Shaping a minibinder against a DUF222 domain-containing protein

The surface this binder covers is mostly helical: a stretch of leucine, alanine and valine side chains, with a short proline-bearing loop and several charged residues. It belongs to a DUF222 domain-containing protein from Mycobacteriales. All structures and outcomes here are computed, so any effect on binding is a model's informed guess and has not been measured.

Target sequence: MNEIPAELRGDLRRLIESEELGESFFGAAAARSQDEARVKAWDALHRLEFQTNIGVRRFVETVGAGVTTTNRLAETAGTVGGTAMLLLPWRAQMTSVRLGTHRYLPAFRRLAAGFAGTEHQEFFDYVVAHELAIIDFTERTLFDERSPLDAVHRLLDRPVPQND

Starting binder sequence: MKLEELYKILEDVDNPDSYVVAVVYAAIKKIRDKIFGKDGSSISDEEAEKLFKKLVDSLLEFFEAVFDDDDDEEIQKTLSKLLKALS

Predicted starting complex, target first:
């Protein structure tokens, strides 16, 4: 399969841009947060986005020459947003991440459905899982549940799926 | 992070789309001041939560328009909605 279905090209662009935004967002938050436990949480999210973004770049290289995986606007907006969000109370920070992640989840589910049964299935299932792990982290944090990073750490313990 | 530090980051942006960065900064600052600052302490928790979700949703809608390469009319529509929500 050397072409992306036309109906999924917009969803792929959204994935590329949201992952670059997320990597910069969580990286900036980790670099500037002053609470040690919060730095660890932001760093775990940053590492998950970084790892997922490696998979996104590999997928794009495999299926579509000419699709750029760099978006300077998303990178800059992520850095500014992740930094400025630290002006808010912790619970508002968690709510913002939860809302933003939920907003992009449908595009990721459409991609996973579109590539189901192909050699890319495991990667897009991973993409969906990583969004769900971030949501799970924010929900567990907001509801004072134990081990809020467990889903994130489970994904970090495994290499990003690839069809090599 | 201090507001002055964020503003210096914005000054270093040499990108024609730097208005997006300015909108992010302004929106987050307004959310902090309106909902979580001294002025926000007088509204109920329910009112604060509803307003906060509305403002964040409007900001995310603006991002989607910009990132999806929507035309200028759609981007201006979402920006106008966000600015109205921030006022």
């Amino acid at each position: 399969m050397n072409e992306i279905p036309a109906e999924l090209r917009g969803d792929l662009r959204r994935l590329i841009e949201s992952e670059e935004l997320g990597e910069s967002f969580f990286g900036a938050a980790a670099a500037r947060s002053q609470d040690e436990a919060r730095v660890k949480a932001w760093d775990a999210l940053h590492r998950l986005e970084f790892q997922t973004n490696i998979g996104v770049r590999r997928f794009v290289e495999t299926v579509g020459a000419g699709v750029t995986t760099t978006n300077r606007l998303a990178e800059t907006a992520g850095t500014v947003g992740g930094t400025a969000m630290l002006l808010l109370p912790w619970r508002a920070q968690m709510t913002s991440v939860r809302l933003g992640t939920h907003r992009y989840l449908p595009a990721f589910r459409r991609l996973a459905a579109g590539f189901a049964g192909t050699e890319h299935q495991e990667f897009f299932d991973y993409v969906v899982a990583h969004e769900l792990a971030i949501i799970d982290f924010t929900e567990r944090t907001l509801f004072d549940e134990r081990s809020p990073l467990d889903a994130v750490h489970r994904l970090l313990d495994r290499p990003v799926p690839q069809n090599d | 992070m201090k507001l002055e530090e964020l503003y210096k980051i914005l000054e270093d942006v040499d990108n024609p789309d730097s208005y997006v960065v300015a909108v992010v900064y302004a929106a987050i600052k307004k959310i902090r001041d309106k909902i979580f600052g001294k002025d926000g302490s007088s509204i109920s928790d329910e009112e604060a939560e509803k307003l906060f979700k509305k403002l964040v949703d409007s900001l995310l809608e603006f991002f989607e328009a910009v990132f999806d390469d929507d035309d200028d009319e759609e981007i201006q529509k979402t920006l106008s909605k966000l600015l109205k929500a921030l006022s």

At the start, the binder's second helix lies along target Leu73, Val80, Ala84, Leu87 and Leu88. Its third helix runs from target Ala92 past Leu99 and Arg103 to Leu21 and Arg14. Each step makes swaps in the best binder so far, the current lead, and is compared with it.

We begin with Leu6Phe + Arg32Leu, which ranks worse. Binder Leu6, in the first helix, has no stable contact, while Arg32, in the second, rests against target Leu87 and Leu88. The variant cannot be placed with confidence, so either swap could be responsible.

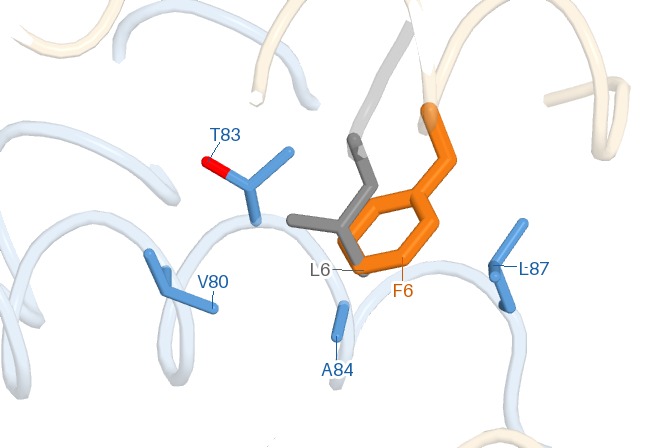
Leu6Phe near target Val80, Thr83, Ala84 and Leu87, with the old side chain in gray, the new in orange and target residues in blue. These views use one predicted model apiece and draw its polar contacts as dashes; a bond that most other predictions lack is treated as absent in the text.

Arg32Lys + Glu61Asp ranks about the same, and the current lead stays. The binder's lysine only grazes target Leu87 and Leu88, but Asp61, in the third helix, forms a salt bridge with target Arg103, which glutamate hardly reached. The loss and gain may offset each other.

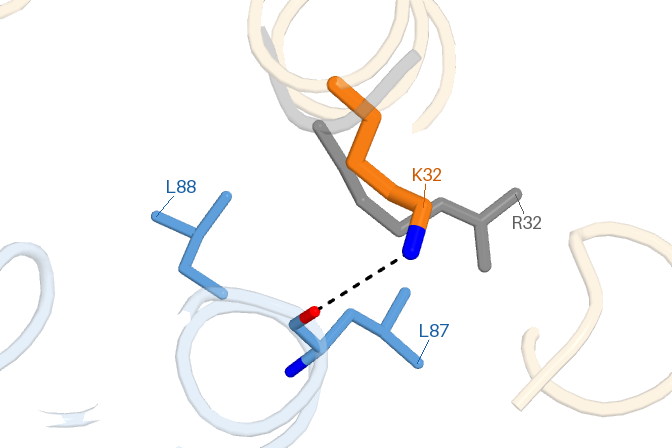
Arg32Lys beside target Leu87 and Leu88.

Next, Arg32Ser + Glu64Arg + Val66Phe + Phe67Met ranks worse. No reliable pose emerges. Binder Glu64 had paired with target Arg103, which could repel an arginine, and the Phe67 ring had covered target Leu21, Leu73 and Ala74. Both are plausible losses, though neither is tested alone.

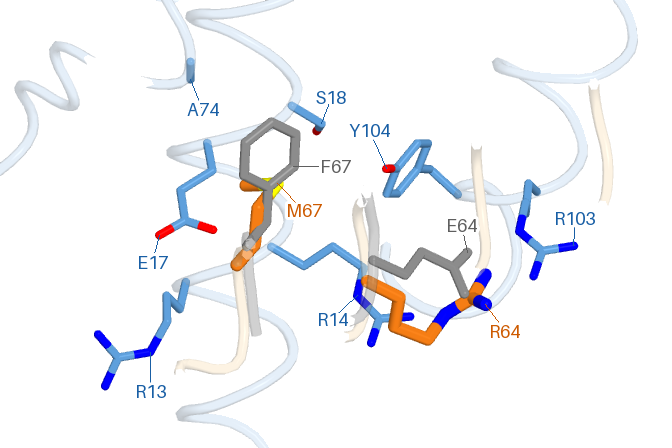
Phe67Met and Glu64Arg overlaid on the earlier pose, near target Arg14, Glu17, Ala74 and Arg103.

With Val56Ile + Glu64Ile the design ranks far better and becomes the current lead. In the binder's third helix, the larger Ile56 keeps valine's contact with target Leu99 and adds Ser96. Ile64 replaces the salt bridge to target Arg103 with packing, since arginine has a hydrocarbon stem as well as a charged tip. Closer packing may explain the gain, but the credit belongs to the pair.

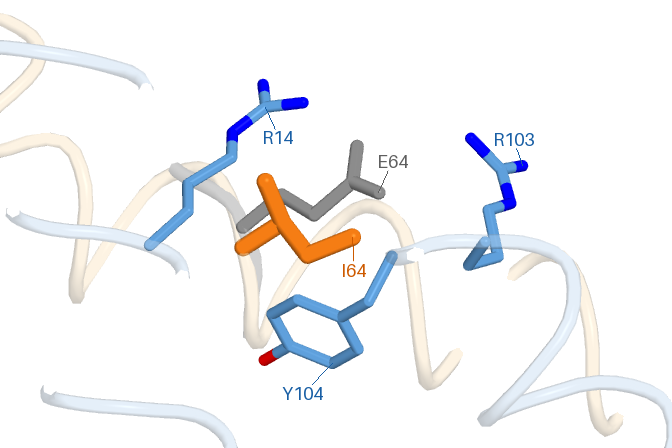
Glu64Ile among target Arg14, Arg103 and Tyr104.

Arg32Lys + Phe52Ala + Leu60Phe + Phe63Leu ranks worse. Binder Phe52 had covered target Leu88, Ala92 and Thr95, whereas alanine merely brushes Leu99. Binder Leu63 keeps target Ala77 but loses Leu21, which Phe60 picks up along with Tyr104. The ring added at 60 apparently does not make up for those removed.

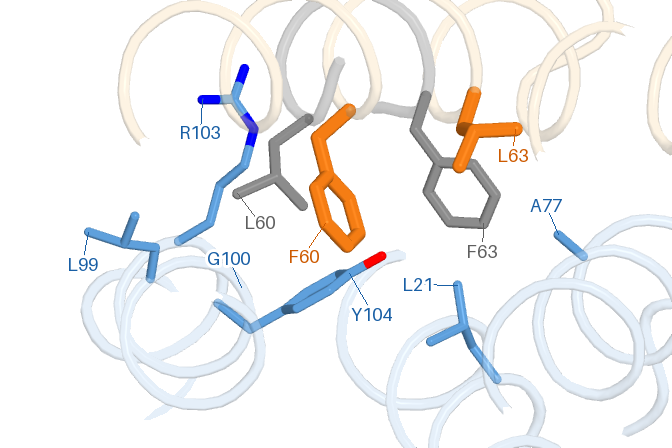
Leu60Phe and Phe63Leu near target Leu21, Ala77, Arg103 and Tyr104.

The step Val13Ala + Asp17Val + Ile56Leu ranks far worse, leaving no trustworthy pose. Binder Asp17 had touched target Leu73, Ile56 had sat against Ser96 and Leu99, and Val13, in a loop, had no lasting contact. These contacts do not explain so large a drop.

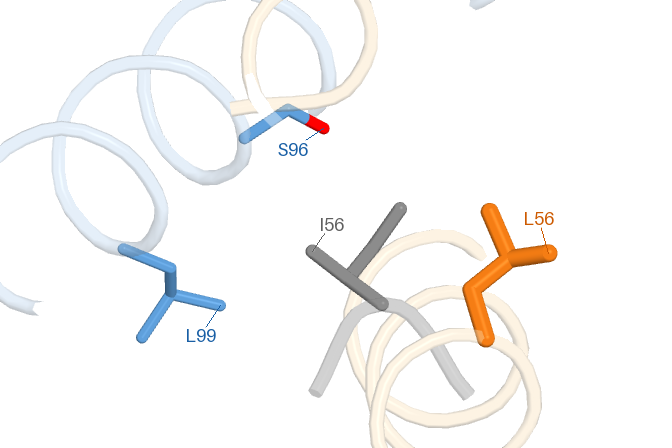
Ile56Leu overlaid on the earlier pose, beside target Ser96 and Leu99.

Phe36Tyr + Ile43Met + Glu61Asp + Val66Leu ranks better, and all four swaps carry forward. Binder Leu66 now packs against target Leu73, which valine only skimmed, a possible source of the gain. Tyr36 keeps target Pro89 and Ala92 but loses Leu88, which binder Ile31 takes up. Asp61 preserves the bridge to target Arg103 that Glu61 makes by this stage, and binder position 43 stays off the interface.

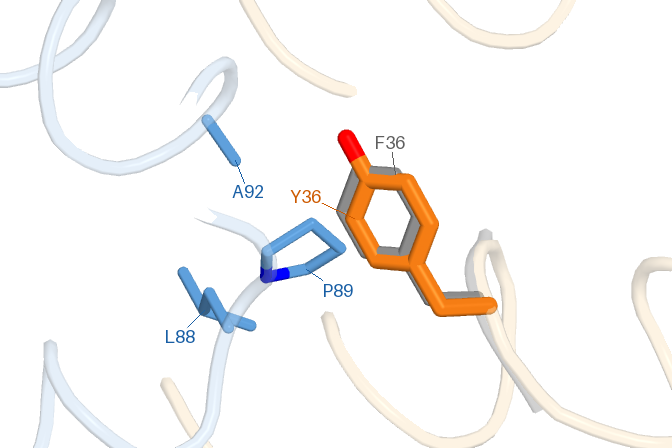
Phe36Tyr beside target Leu88, Pro89 and Ala92.

Ile31Leu + Leu60Val + Asp61Glu + Phe67Leu ranks far worse, and its placement is uncertain. Binder Phe67 had spanned target Glu17, Leu21, Leu73, Ala74 and Ala77, and Leu60 had met Gly100 and Arg103. Smaller side chains could leave both patches poorly covered. Glutamate at 61 is a weaker suspect, since earlier leads carry it.

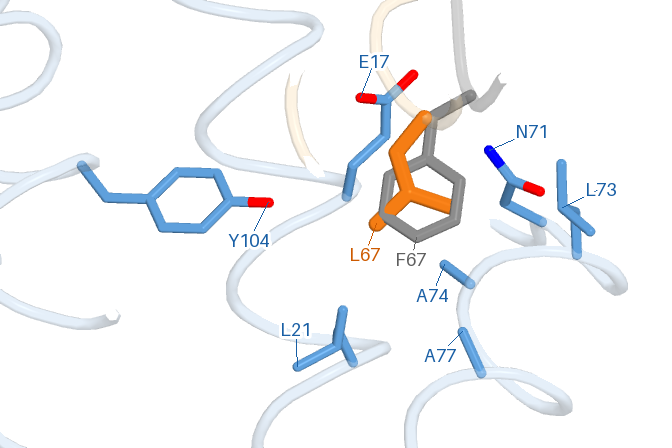
Phe67Leu near target Glu17, Leu21, Leu73, Ala74 and Ala77.

For Tyr36Phe + Ile56Leu + Ile64Glu the ranking is essentially unchanged, so the current lead stands. Binder Leu56 still meets target Leu99. Where Ile64 packed on target Arg14 and Tyr104, glutamate bridges to Arg14 and Arg103 and hydrogen-bonds to Tyr104. This site seems to accept either packing or charge pairing, which cautions against crediting isoleucine alone for the earlier gain.

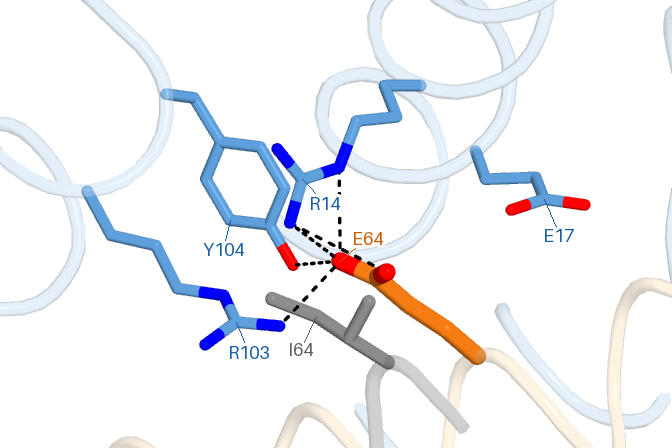
Ile64Glu among target Arg14, Glu17, Arg103 and Tyr104.

Tyr36Phe + Asp70Ser ranks level with the current lead and is not kept. Binder Phe36 retains target Pro89 and Ala92 and adds Leu88, while loop position 70 has no stable contact either way. The tyrosine hydroxyl appears dispensable.

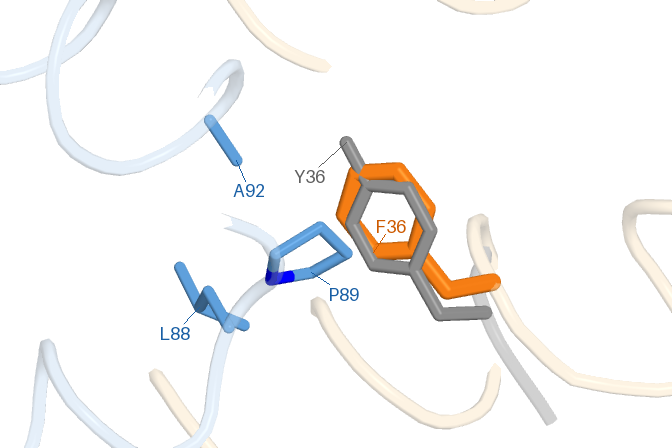
Tyr36Phe beside target Leu88, Pro89 and Ala92.

Ser44Thr + Ala48Leu + Leu82Phe ranks better and takes over as the current lead. These binder positions, in a loop and the third and fourth helices, have no steady target contact before or after. Elsewhere, binder Arg32 gains a hydrogen bond to the backbone of target Leu87 and Ile35 reaches Pro89, while Tyr36 loses Ala92. The effect is probably indirect, perhaps through how the binder's helices settle together.

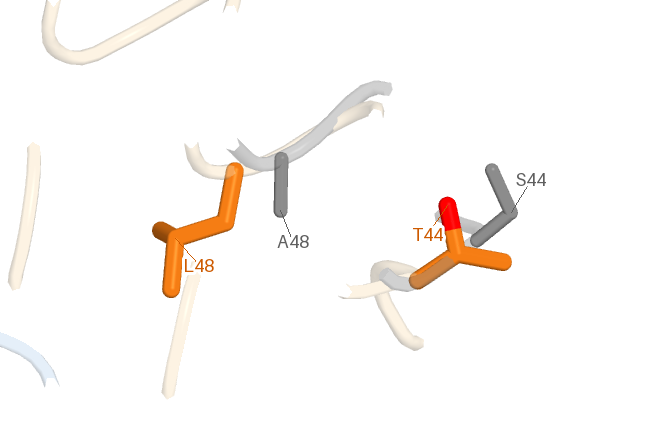
Ser44Thr and Ala48Leu with the old binder overlaid on the new pose, and no target residue near enough to draw.

Asp17Val + Arg32Lys ranks neither better nor worse and is set aside. Binder position 17 shifts from target Leu73 to Thr76. Lys32 gives up the hydrogen bond to target Leu87 but lies against Leu88, so that bond seems optional. Asp17Val and Ile56Leu have now each been tolerated, hinting that their earlier poor result came from Val13Ala or the combination.

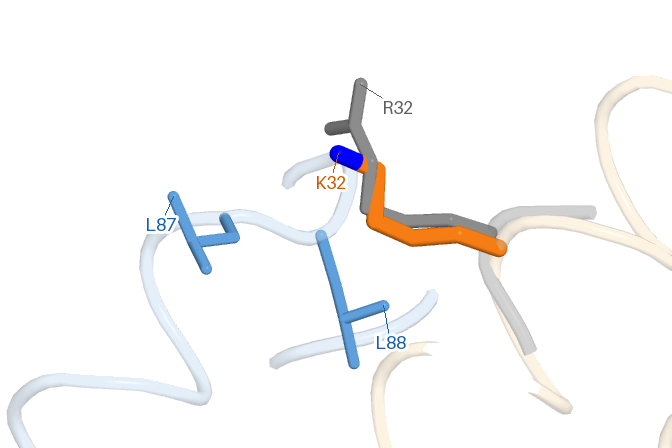
Arg32Lys next to target Leu87 and Leu88.

Pro16Lys + Tyr36Trp + Phe63Met + Ile64Met ranks worse. Binder Trp36 meets target Pro89 more fully than tyrosine did, Met63 keeps Ala77, and Met64 extends from Arg14 to Arg103 and Tyr104. However, binder Val20 loses target Val80 and Arg32 loses Leu87. Position 16 has no steady contact, but removing its proline might unsettle the second helix.

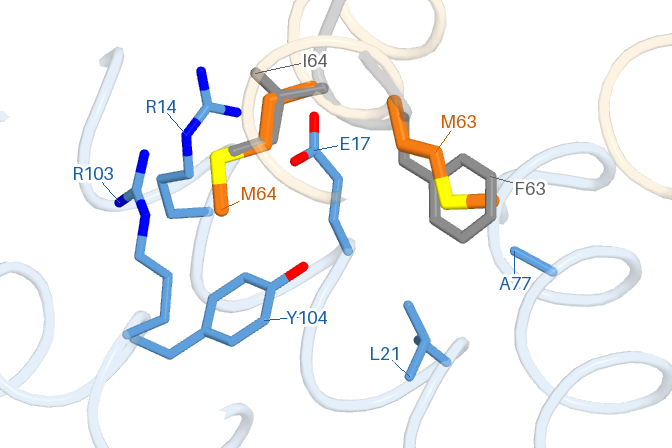
Ile64Met and Phe63Met near target Arg14, Leu21, Ala77, Arg103 and Tyr104.

With Ile35Met + Leu60Ile + Asp61Asn + Ile64Leu the binder ranks far worse. Its neutral Asn61 makes only a hydrogen bond to target Arg103 in place of the salt bridge, and Ile60 trades target Tyr104 for Leu99 and Gly100. Binder positions 35 and 64 keep target Pro89 and Arg14, respectively. The lost charge may matter, as may branching near the backbone at 60, which valine also had.

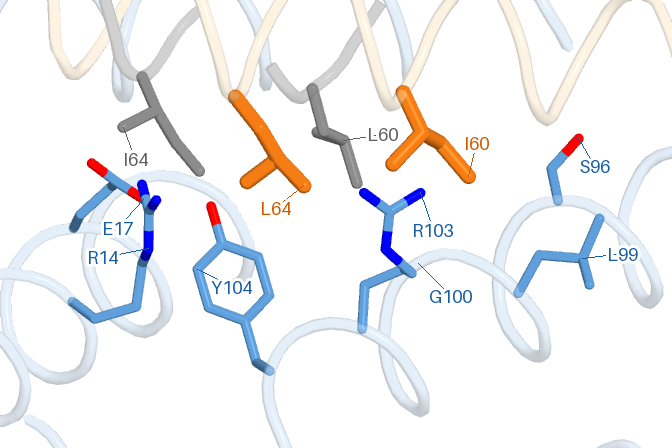
Leu60Ile and Ile64Leu near target Arg14, Leu99, Gly100, Arg103 and Tyr104.

Val24Lys + Phe52Gln ranks far worse, with no dependable pose. Binder Val24 had rested on target Val80, and Phe52 on Ala92, Thr95 and Leu99. Burying charged or polar groups against these mainly nonpolar patches would likely cost them their water without supplying good partners.

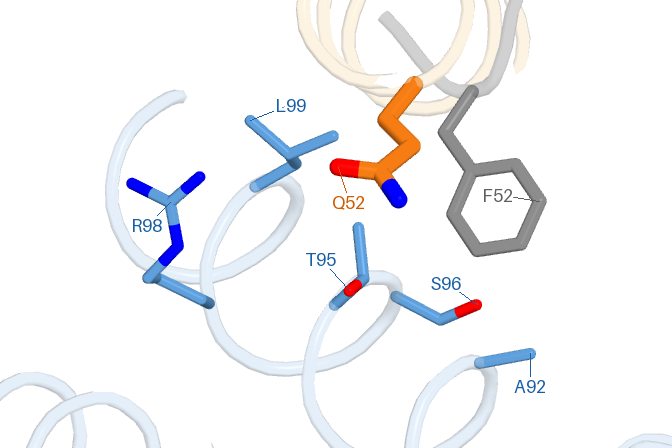
Phe52Gln overlaid on the earlier pose, near target Ala92, Thr95 and Leu99.

Ile28Leu + Ile35Ala + Phe52Ala ranks worse. Binder Leu28 keeps target Ala84 and Leu88 while exchanging Leu87 for Met85, and Ala35 still touches Pro89. Binder Ala52 again loses target Ala92 and Thr95, making the missing ring the likeliest cause.

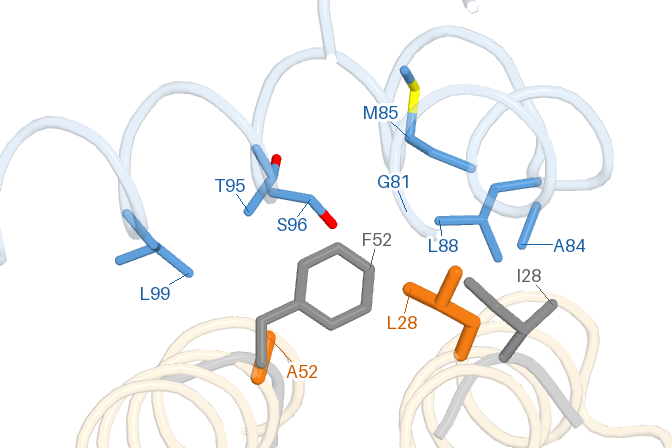
Ile28Leu and Phe52Ala near target Ala84, Met85, Leu88, Thr95 and Leu99.

Asp17Thr + Ile56Tyr + Phe67Tyr + Asp68Trp ranks far worse. Binder Thr17 keeps target Leu73, and Tyr56 adds hydrogen bonds to Ser96. But binder Tyr67 leaves target Leu21, Leu73 and Ala77, and Trp68 forfeits the salt bridge to Arg14 while hydrogen-bonding to Glu17. The new hydrogen bonds seem a poor exchange for the lost packing and charge pairing.

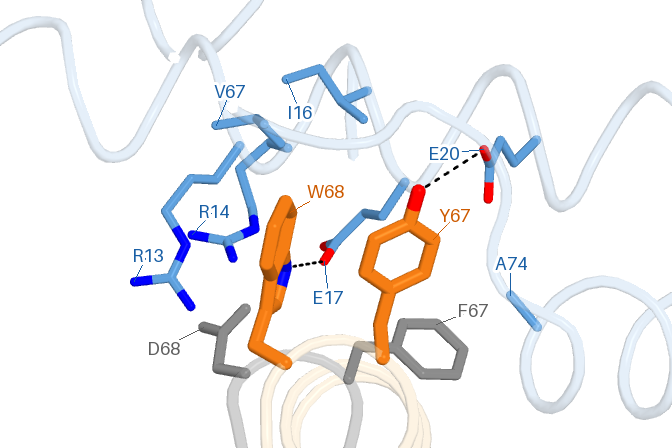
Phe67Tyr and Asp68Trp near target Arg13, Arg14, Ile16, Glu17, Glu20 and Ala74.

The best design overall carries Phe36Tyr + Ile43Met + Ser44Thr + Ala48Leu + Val56Ile + Glu61Asp + Ile64 in place of glutamate + Val66Leu + Leu82Phe. It ranks far better than the start, and its predicted interface is confident.

Final binder sequence: MKLEELYKILEDVDNPDSYVVAVVYAAIKKIRDKIYGKDGSSMTDEELEKLFKKLIDSLLDFFIALFDDDDDEEIQKTLSKFLKALS

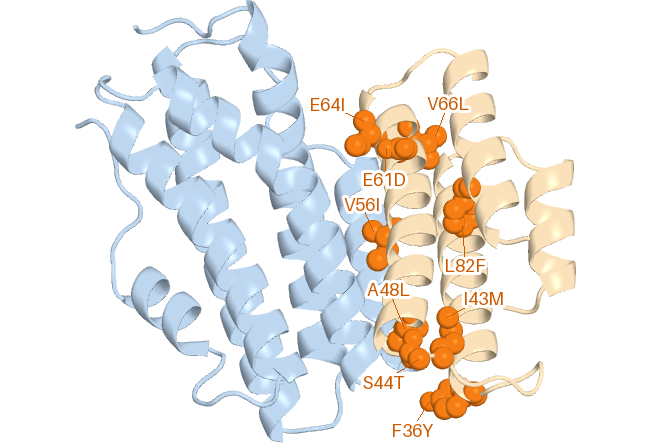
The final complex, with the target in pale blue, the binder in pale orange and side chains that differ from the start as orange spheres.

For this target, the predictions favor a continuous nonpolar face with acidic residues alongside. On the binder's second helix, Val20, Val21, Val24, Ile28, Ile31 and Ile35 cover the target from Ala77 and Val80 to Pro89, with arginine or lysine at 32 beside Leu87 and Leu88. On the third, they favor phenylalanine at 52 against target Ala92, Thr95 and Leu99, at 63 against Ala77, and at 67 against Leu21, Leu73 and Ala74. Binder position 56 suits isoleucine or leucine, 60 suits leucine, and 64 takes isoleucine or glutamate. Acids at binder positions 49, 61 and 68 pair with target Arg98, Arg103 and Arg14.

The predictions disfavor replacing those phenylalanines, putting polar groups into the nonpolar face, and removing the charge at 61 or 68, although each warning rests on swaps made in groups. Positions away from the interface also deserve attention, since changes there can improve the ranking too.